Biochemist: The target is a DUF4174 domain-containing protein from Alphaproteobacteria: MTRTLALVFSALFPLVAMAADGSAPADEDFVRPAGDSELSEYLWVNRPIVVFADTPADPRFRQQIDMLLEGEAAMRDRDVVVLTDTDPSARSPIRSQLRPRGFQMVFVDKDGVVKLRKPSPWSTREIGRSIDKTPLREREIRERREGG

The starting minibinder is: QQLPGETPEEYKARITAANEQALEQARQGEYTPELYEYLINGAVIFLTEEQLAEVDEYQRLYDEYERQQ

Modelled complex:
Amino acid sequence: MTRTLALVFSALFPLVAMAADGSAPADEDFVRPAGDSELSEYLWVNRPIVVFADTPADPRFRQQIDMLLEGEAAMRDRDVVVLTDTDPSARSPIRSQLRPRGFQMVFVDKDGVVKLRKPSPWSTREIGRSIDKTPLREREIRERREGG
Amino acid sequence: QQLPGETPEEYKARITAANEQALEQARQGEYTPELYEYLINGAVIFLTEEQLAEVDEYQRLYDEYERQQ
């Protein structure tokens, strides 16, 4: 359940050198389309931030994605993945589960529970604060401090 | 929220049972903010397509109930 193994794996492949080359796979995965994926794929592994709009042209959509990219490191530290859905007619599984209206930013915690649903863009500082006050994140921080 | 020592399978079973209990309250016409929050913003990943349709209908009925208050 912890991400400790991923950190060890990264250290074994001197990721610092590979990241210096700009080839780190993690950047390719931070923002991705929701597509046909299901929220269950992220259970106990990631915290999905799902960004919905009725079209890709919605200025709030672009603003929210830009803000998430600006704070990517802080979001990745919290195991966040960003999923996008700008086509209601595709009726993606994640859209069916979360039932957005217009633009929405939706935070789903690792336990599959919706913790935040906002009709306007939020900064990674605000999102991070919301994550950090959850019991699950408090446990993760405590376990990291205790070596575990 | 997962309980201490709970396996993923135990969590899924507990949430599935809690979801069904909440849907039964909705079918009986309970309109409370607590039930609404649970059904709309709870652990939606374990709801079936049929149950998601029930949640959609509950949301519509809840909105109508609130307008009448």
């Amino acid at each position: 359940m912890t991400r400790t193994l991923a950190l060890v794996f990264s250290a074994l492949f001197p990721l610092v050198a590979m990241a210096a080359d700009g080839s780190a796979p993690a950047d390719e995965d931070f923002v991705r389309p929701a597509g046909d994926s299901e929220l269950s794929e992220y259970l106990w592994v990631n915290r999905p931030i799902v960004v919905f709009a009725d079209t890709p042209a919605d200025p709030r959509f672009r603003q929210q994605i830009d803000m998430l990219l600006e704070g990517e490191a802080a979001m990745r530290d919290r195991d966040v993945v960003v999923l996008t859905d700008t086509d209601p007619s595709a009726r993606s599984p994640i859209r069916s589960q979360l039932r957005p209206r217009g633009f929405q930013m939706v935070f789903v915690d690792k336990d599959g529970v919706v913790k935040l649903r906002k009709p306007s863009p939020w900064s990674t500082r605000e999102i991070g604060r919301s994550i950090d006050k959850t019991p699950l994140r408090e446990r993760e921080i405590r376990e990291r401090r205790e070596g575990g | 929220q997962q309980l201490p020592g709970e396996t993923p399978e135990e969590y899924k079973a507990r949430i599935t049972a809690a979801n069904e209990q909440a849907l039964e309250q909705a079918r009986q016409g309970e309109y409370t903010p607590e039930l609404y929050e649970y059904l709309i913003n709870g652990a939606v990943i374990f709801l079936t397509e049929e149950q998601l349709a029930e949640v959609d209908e509950y949301q519509r009925l809840y909105d109508e109930y609130e307008r009448q208050q």

Structural biologist: Every structure and binding outcome here is computed, and none is measured.

Biochemist: Binder Ile40, in helix 2, hydrogen-bonds through its backbone to target Arg99. Can you tell me whether Ile40Met improves predicted affinity?

Structural biologist: Yes, predicted affinity improves, making this the running best. Met40's backbone also reaches target Arg117, which probably outweighs binder Val44 losing its packing against target Gln97.

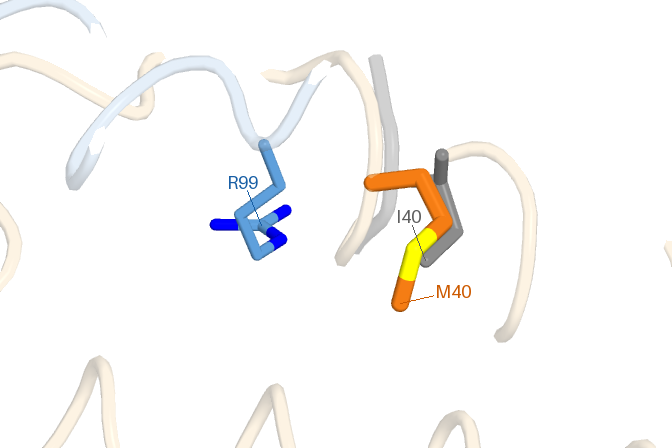
Ile40Met beside target Arg99, with the old side chain gray, the new one orange and target residues blue. In every panel, a dashed line is a polar contact in that particular model; the discussion ignores those that don't recur across predictions.

Biochemist: Is Pro4Glu, Ile45Thr, Phe46Tyr and Gln59Met a gain-of-affinity combination? Loop residue Pro4 has no steady contact, and Gln59 grazes target Arg99 and Arg101. Loop residues Ile45 and Phe46 lie against target Leu43, Ile45 also meeting Leu39 and Gly112.

Structural biologist: Yes, modelled affinity improves, and all four carry forward. Thr45 and Tyr46 keep their packing and hydrogen-bond to the target backbone at Gly112 and Asp111, respectively. Glu4 pairs with target Arg142, while Met59 has no steady partner. The added hydroxyls plausibly help, but this variant cannot apportion credit.

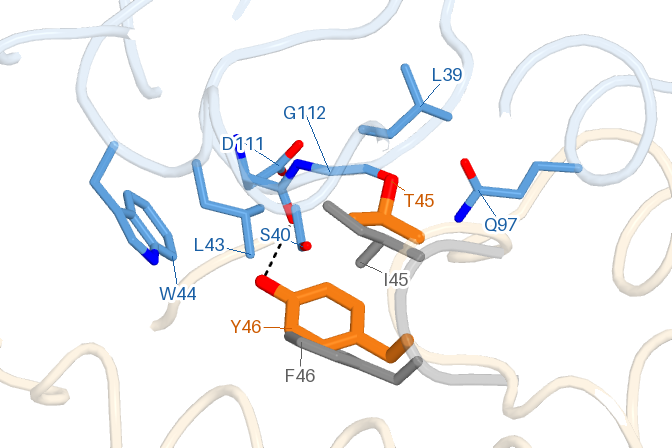
Ile45Thr and Phe46Tyr near target Leu39, Leu43, Asp111 and Gly112.

Biochemist: Do Met40His and Gly42His weaken the interaction? Met40 now rests against target Arg99 and Arg117, and Gly42 shares a backbone hydrogen bond with target Val114.

Structural biologist: Yes, the predicted interaction weakens. His40 only brushes Arg117, and His42 meets target Val113 without the backbone bond. Bulky rings may obstruct this close approach.

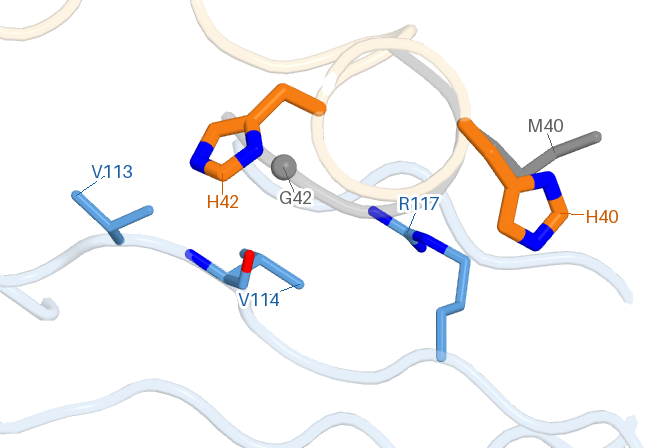
Met40His and Gly42His near target Val113, Val114 and Arg117, with the old binder laid onto the new pose.

Biochemist: Explain briefly how Gln1Phe changes binding. Gln1 skims target Asp111 and Pro135.

Structural biologist: It leaves predicted binding about as is, and is not kept. Phe1 settles against Pro135, but binder Glu4 loses its salt bridge, perhaps offsetting any gain.

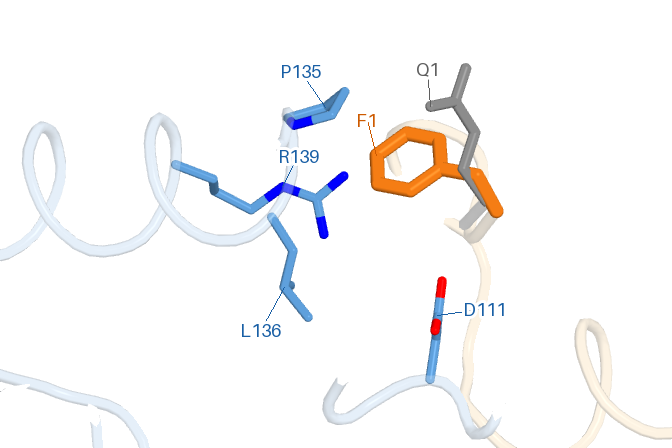
Gln1Phe with target Asp111, Pro135, Leu136 and Arg139.

Biochemist: Do Gln2Leu, Glu4Gln, Val44Glu and Tyr46Arg improve affinity? Gln2 contacts target Trp44, Glu4 pairs with Arg142, and Tyr46 engages Leu43 and Asp111. Loop residue Val44 lightly touches target Leu39, Gln97, Leu98, Gly112 and Val114.

Structural biologist: No, predicted affinity drops sharply, and no reliable bound arrangement emerges. A charge in Val44's largely nonpolar surroundings could be costly, though any of the four may contribute.

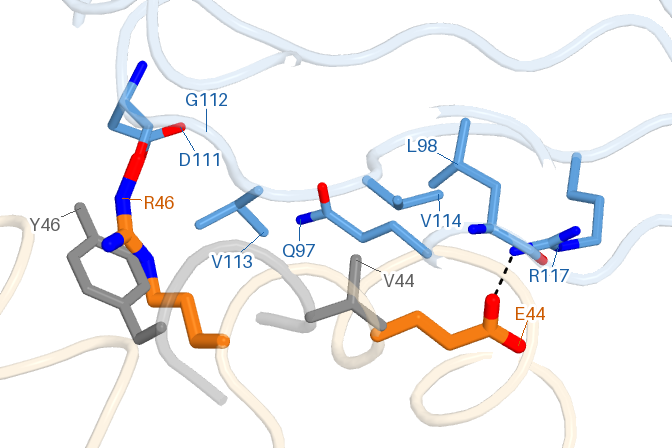
Val44Glu and Tyr46Arg near target Gln97, Leu98, Asp111 and Val114.

Biochemist: Is Tyr11Asn a gain-of-affinity substitution? Tyr11, in helix 1, leans on target Trp44 and Asp111.

Structural biologist: No, it greatly reduces computed affinity. Asn11 still meets Trp44 but loses Asp111, and binder Glu4's salt bridge goes too. The broad aromatic ring probably fills this space better.

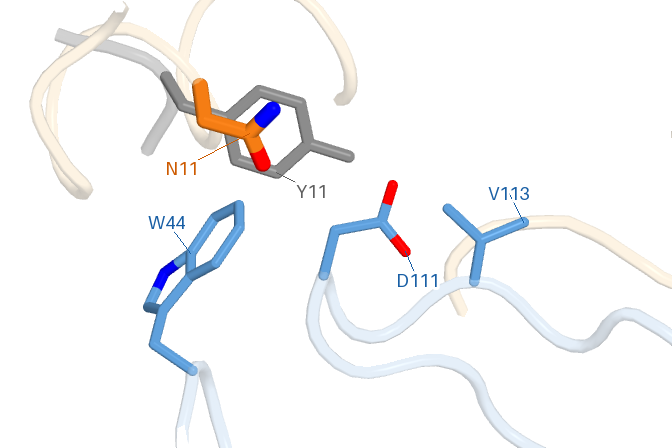
Tyr11Asn with target Trp44, Asp111 and Val113.

Biochemist: Do Ala18Gln and Ala43Pro weaken the interaction? Ala18, in helix 1, has no steady contact, and loop residue Ala43 grazes target Gly112 and Val113.

Structural biologist: No, the modelled interaction tightens, giving a new running best. Contacts don't explain it: neither position gains any, and binder Glu4's salt bridge disappears. Proline may stiffen the binding loop, but its effect isn't separated from Gln18's.

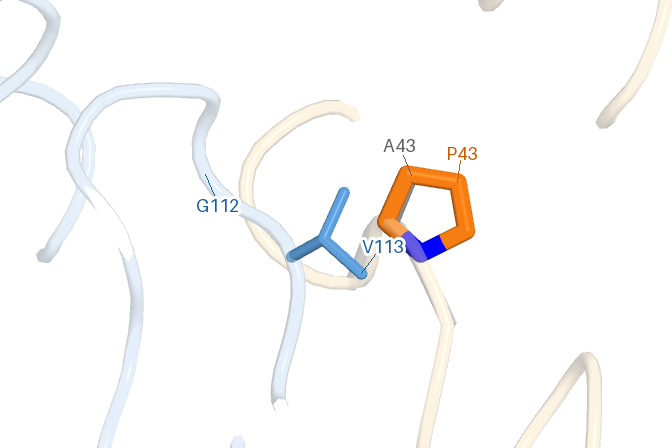
Ala43Pro beside target Gly112 and Val113.

Biochemist: How does Leu52Ala change binding? Leu52, in helix 3, lies against target Gln97, and its backbone hydrogen-bonds to Arg99.

Structural biologist: It erodes predicted binding. The backbone bond survives but the Gln97 packing goes, suggesting that a methyl group is too short here.

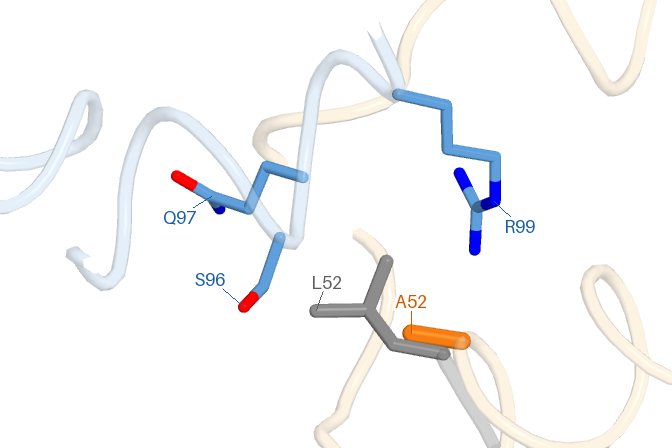
Leu52Ala with target Ser96, Gln97 and Arg99.

Biochemist: Tell me whether Gln1Arg and Val44His improve affinity. In the running best, Gln1 rests on target Pro135, and Val44 keeps its light contacts around target Leu98.

Structural biologist: No, expected affinity falls steeply, with no dependable docking. Histidine may be too large and polar for Val44's niche, although Arg1 could share the blame.

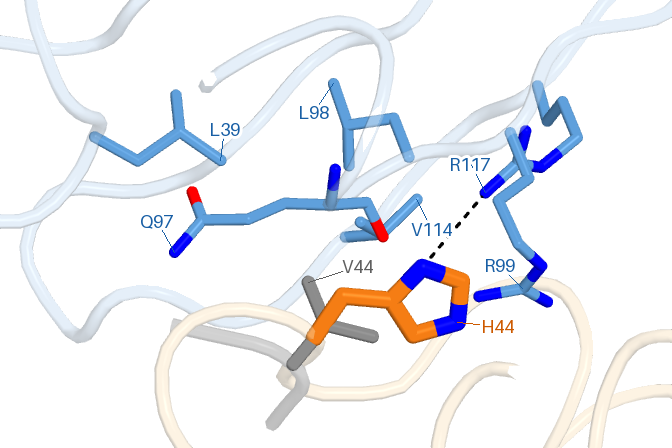
Val44His among target Leu39, Gln97, Leu98 and Val114.

Biochemist: Is Asn41Leu a gain-of-affinity substitution? Asn41, in helix 2, contacts target Val114 and hydrogen-bonds to Arg117.

Structural biologist: No, it reduces predicted affinity severely. Leu41 keeps the Val114 contact and adds a backbone bond there, but its hydrocarbon side chain cannot hydrogen-bond to Arg117, the likely cost. Binder Met40 also slips off target Arg99.

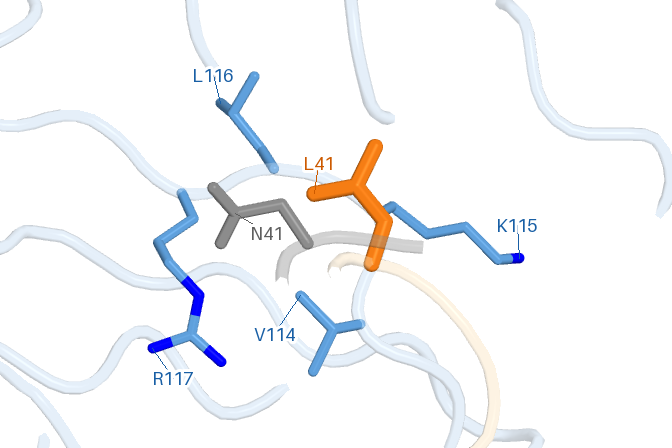
Asn41Leu with target Val114, Lys115, Leu116 and Arg117.

Biochemist: Do Gln2Phe and Tyr11Lys weaken the interaction? Gln2 touches target Trp44 and hydrogen-bonds to Arg139, while Tyr11 spans Trp44 and Asp111.

Structural biologist: Yes, the computed interaction is far weaker. Phe2 lies against Arg139, losing the hydrogen bond and Trp44. Lys11 keeps both neighbours and forms a salt bridge with Asp111, which apparently cannot compensate for losing the tyrosine ring, Gln2's contacts, or both.

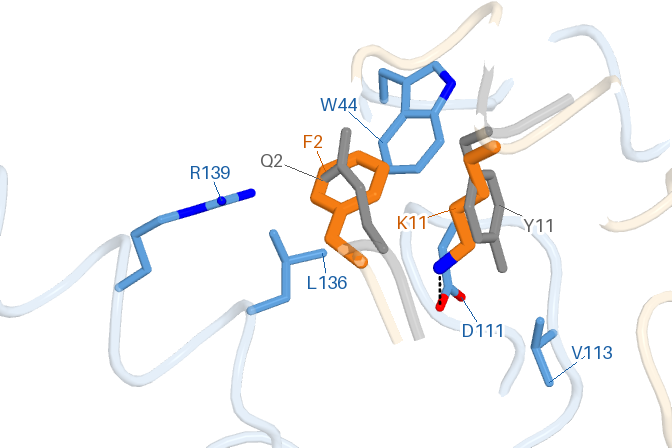
Tyr11Lys and Gln2Phe with target Trp44, Asp111 and Arg139.

Biochemist: Explain how Gln1Asn, Tyr11Leu, Pro43Glu and Leu52Arg change binding. The old residues respectively touch target Pro135, Trp44 and Asp111, Gly112 and Val113 faintly, and Gln97 and Arg99.

Structural biologist: They erode modelled binding badly. Asn1 makes only glancing contacts, Leu11 loses Trp44, Glu43 meets Val113, and Arg52 loses the Arg99 bond. Binder Asn41 and Gly42 also lose their hold on target Val114. The damage looks distributed, with no single culprit.

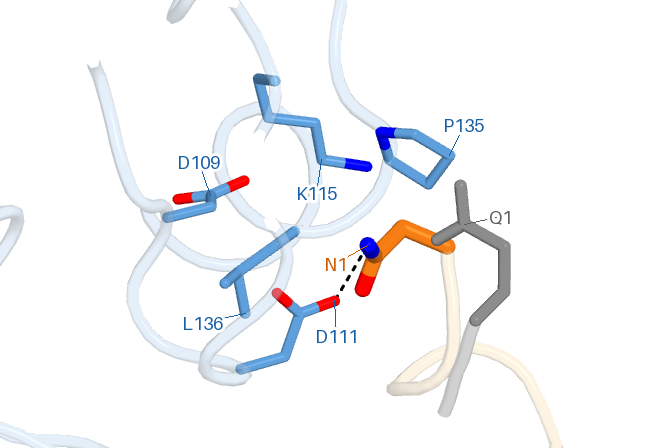
Gln1Asn near target Asp111, Lys115 and Pro135.

Biochemist: Do Pro8Lys, Tyr46Ala, Leu52Tyr and Asp56Glu improve affinity? Pro8 sits against target Trp44, Tyr46 engages Leu43 and Asp111, Leu52 meets Gln97 and Arg99, and Asp56, in helix 3, forms a salt bridge with Arg99.

Structural biologist: No, predicted affinity drops heavily. The binder shifts: Lys8 retains Trp44 and Tyr52 hydrogen-bonds to Gln97, but Ala46 has no steady contact and Glu56 loses the salt bridge. Binder Thr45 also leaves target Gly112. Together, those losses probably outweigh the gains.

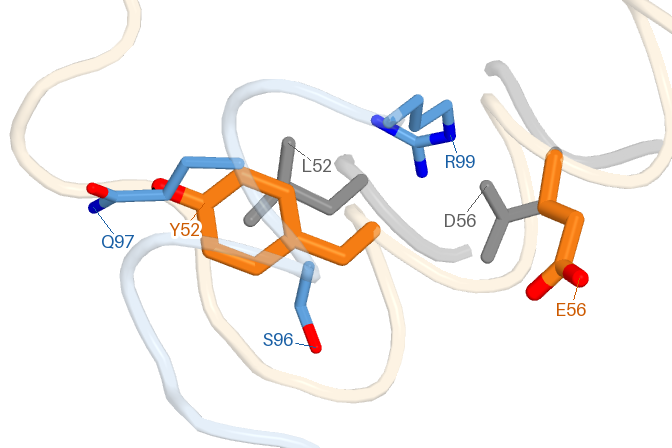
Leu52Tyr and Asp56Glu with target Ser96, Gln97 and Arg99.

Biochemist: Is the reversion Thr45Ile a gain-of-affinity substitution? Thr45 nestles among target Leu39, Ser40, Leu43 and Gly112, hydrogen-bonding to Gly112's backbone.

Structural biologist: No, it greatly reduces expected affinity. Ile45 retains most of the packing but loses Ser40 and the hydrogen bond. The bond to target Asp111's backbone also passes from binder Tyr46 to Tyr11. Threonine's hydroxyl seems to anchor the loop.

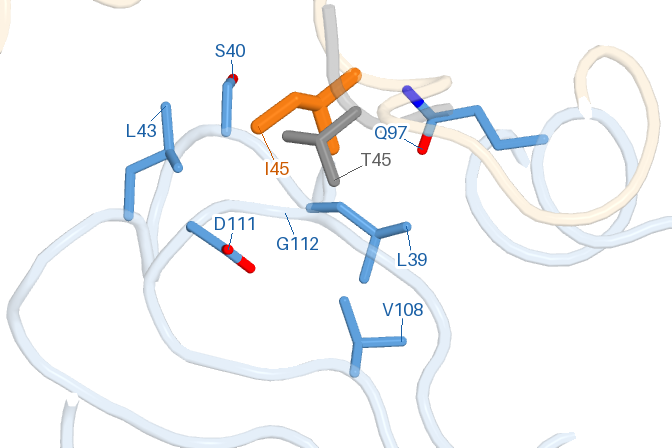
Thr45Ile among target Leu39, Ser40, Leu43 and Gly112.

Biochemist: Do Pro43Val and Asp56Glu weaken the interaction? Pro43 skims target Gly112 and Val113, and Asp56 pairs with Arg99.

Structural biologist: Yes, the predicted interaction weakens greatly. Val43 presses closer to both neighbours, but Glu56 again loses the salt bridge, and binder Met40 and Val55 stop resting against Arg99. The longer acid may fit poorly, or the loop may miss proline's rigidity.

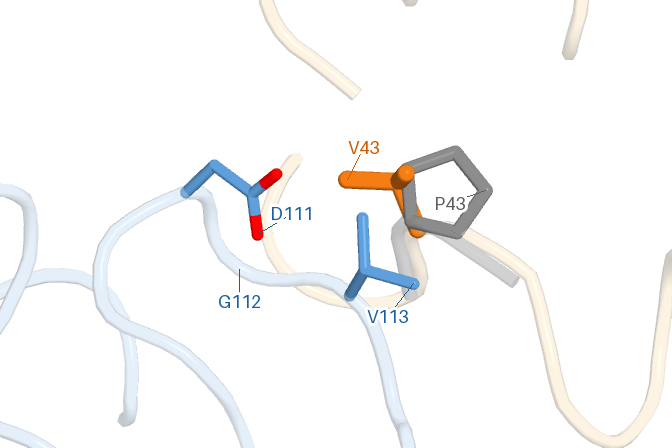
Pro43Val with target Asp111, Gly112 and Val113.

Biochemist: How does Val44Ser change binding? Val44 has only light contacts, including target Leu39, Gln97, Leu98 and Val114.

Structural biologist: It sharply erodes computed binding. Ser44 hydrogen-bonds to Gln97's backbone, but binder Gly42 loses its bond to Val114, and Met40 its packing against target Arg99. Valine's compact nonpolar shape probably seats the loop, consistent with the Glu44 and His44 variants.

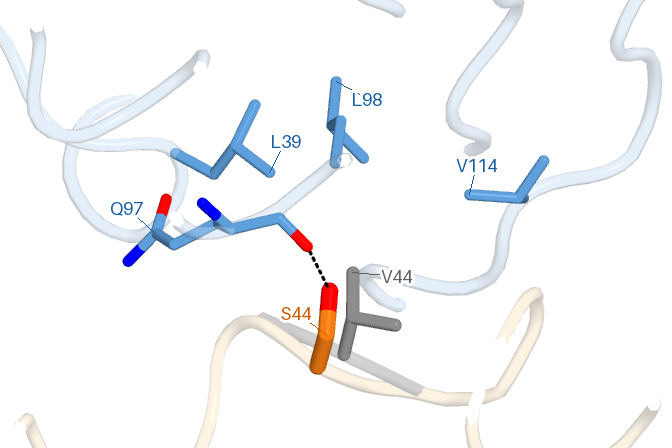
Val44Ser among target Leu39, Gln97, Leu98 and Val114.

Biochemist: Tell me whether Pro43Leu, Thr45Glu, Leu52Val and Met59Phe improve affinity. Pro43 and Thr45 adjoin target Gly112, Leu52 meets Gln97 and Arg99, and Met59 brushes Arg99.

Structural biologist: No, modelled affinity plunges, and the binder finds no credible placement. Glutamate may not fit threonine's snug site, but these substitutions cannot be disentangled.

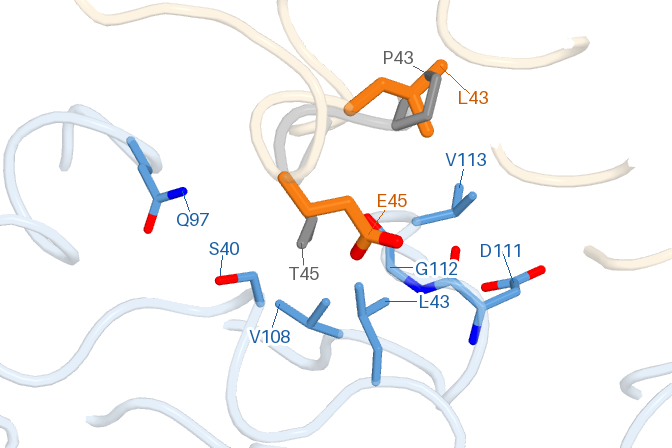
Thr45Glu and Pro43Leu near target Leu43, Gly112 and Val113, with the variant laid onto the earlier design's pose.

Biochemist: Is Thr45Asp a gain-of-affinity substitution? Thr45 combines contact with target Leu39 and Leu43 with its bond to Gly112.

Structural biologist: No, predicted affinity is far lower, without a trustworthy bound structure. Aspartate likely buries a charge beside the leucines and cannot donate a hydrogen bond as threonine's hydroxyl can.

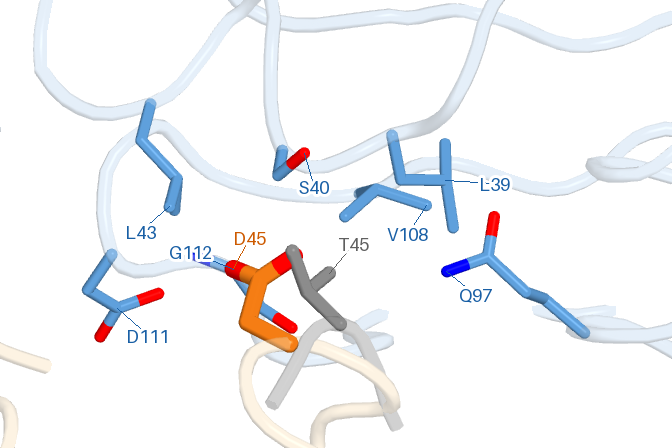
Thr45Asp near target Leu39, Leu43 and Gly112, with the variant laid onto the earlier design's pose.

Biochemist: Do Gln2Asp, Pro8Ala, Met40Ser and Asn41Ser weaken the interaction? Gln2 and Pro8 touch target Trp44, Gln2 also bonding to Arg139. Met40 and Asn41 engage target Arg117, along with Arg99 and Val114, respectively.

Structural biologist: Yes, the expected interaction is much weaker. The binder docks differently: Asp2 keeps only Trp44, Ala8 grazes target Ser40, binder Ser40 has no steady contact, and Ser41 merely skims target Val114 through Arg117. Shorter side chains probably give up too much grip collectively.

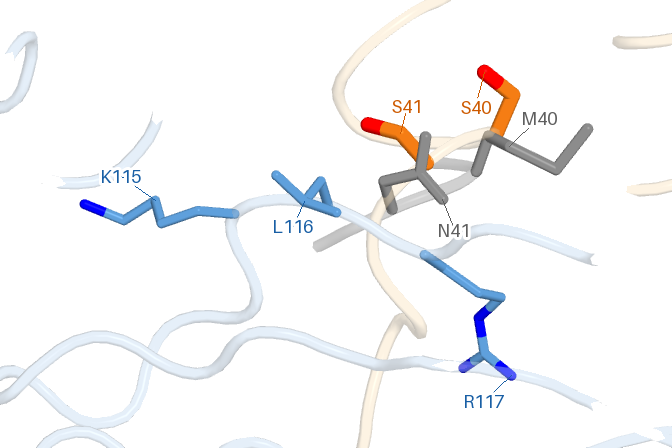
Asn41Ser and Met40Ser near target Lys115, Leu116 and Arg117, with the old binder laid onto the new pose.

Biochemist: Which design is best overall, and what does this target want?

Structural biologist: The best carries Pro4Glu, Ala18Gln, Ile40Met, Ala43Pro, Ile45Thr, Phe46Tyr and Gln59Met. It has a confidently modelled interface and is predicted to bind far better than the start: QQLEGETPEEYKARITAQNEQALEQARQGEYTPELYEYLMNGPVTYLTEEQLAEVDEYMRLYDEYERQQ

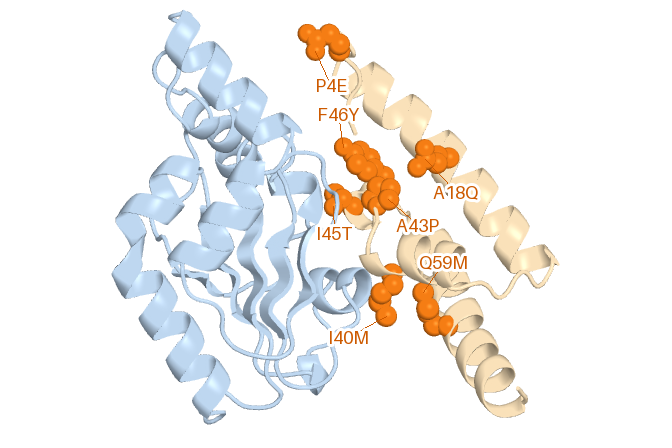
The final complex, with the target pale blue, the binder pale orange and side chains differing from the start as orange spheres.

The predictions favor a close-fitting binder loop along target Asp111 to Val114. Position 44 wants compact, nonpolar valine, and position 45 threonine, which packs beside target leucines while bonding to Gly112's backbone. Gly42, Pro43 and Tyr46 suit this loop too, though they are tested only in combinations.

Around it, the predictions favor aromatic Tyr11 against target Trp44 and Asp111, the amide of Asn41 for target Arg117, and Leu52's bulk against target Gln97. Flexible Met40 lies against target Arg99 and Arg117. With less direct evidence, short, acidic Asp56 suits Arg99, and Gln2 and Pro8 help cover Trp44.

They argue against polar residues at binder position 44, acids or isoleucine at 45, and losing Tyr11's ring, Asn41's amide or Leu52's reach. A new hydrogen bond or salt bridge is no assurance of better predicted binding when it displaces an existing fit.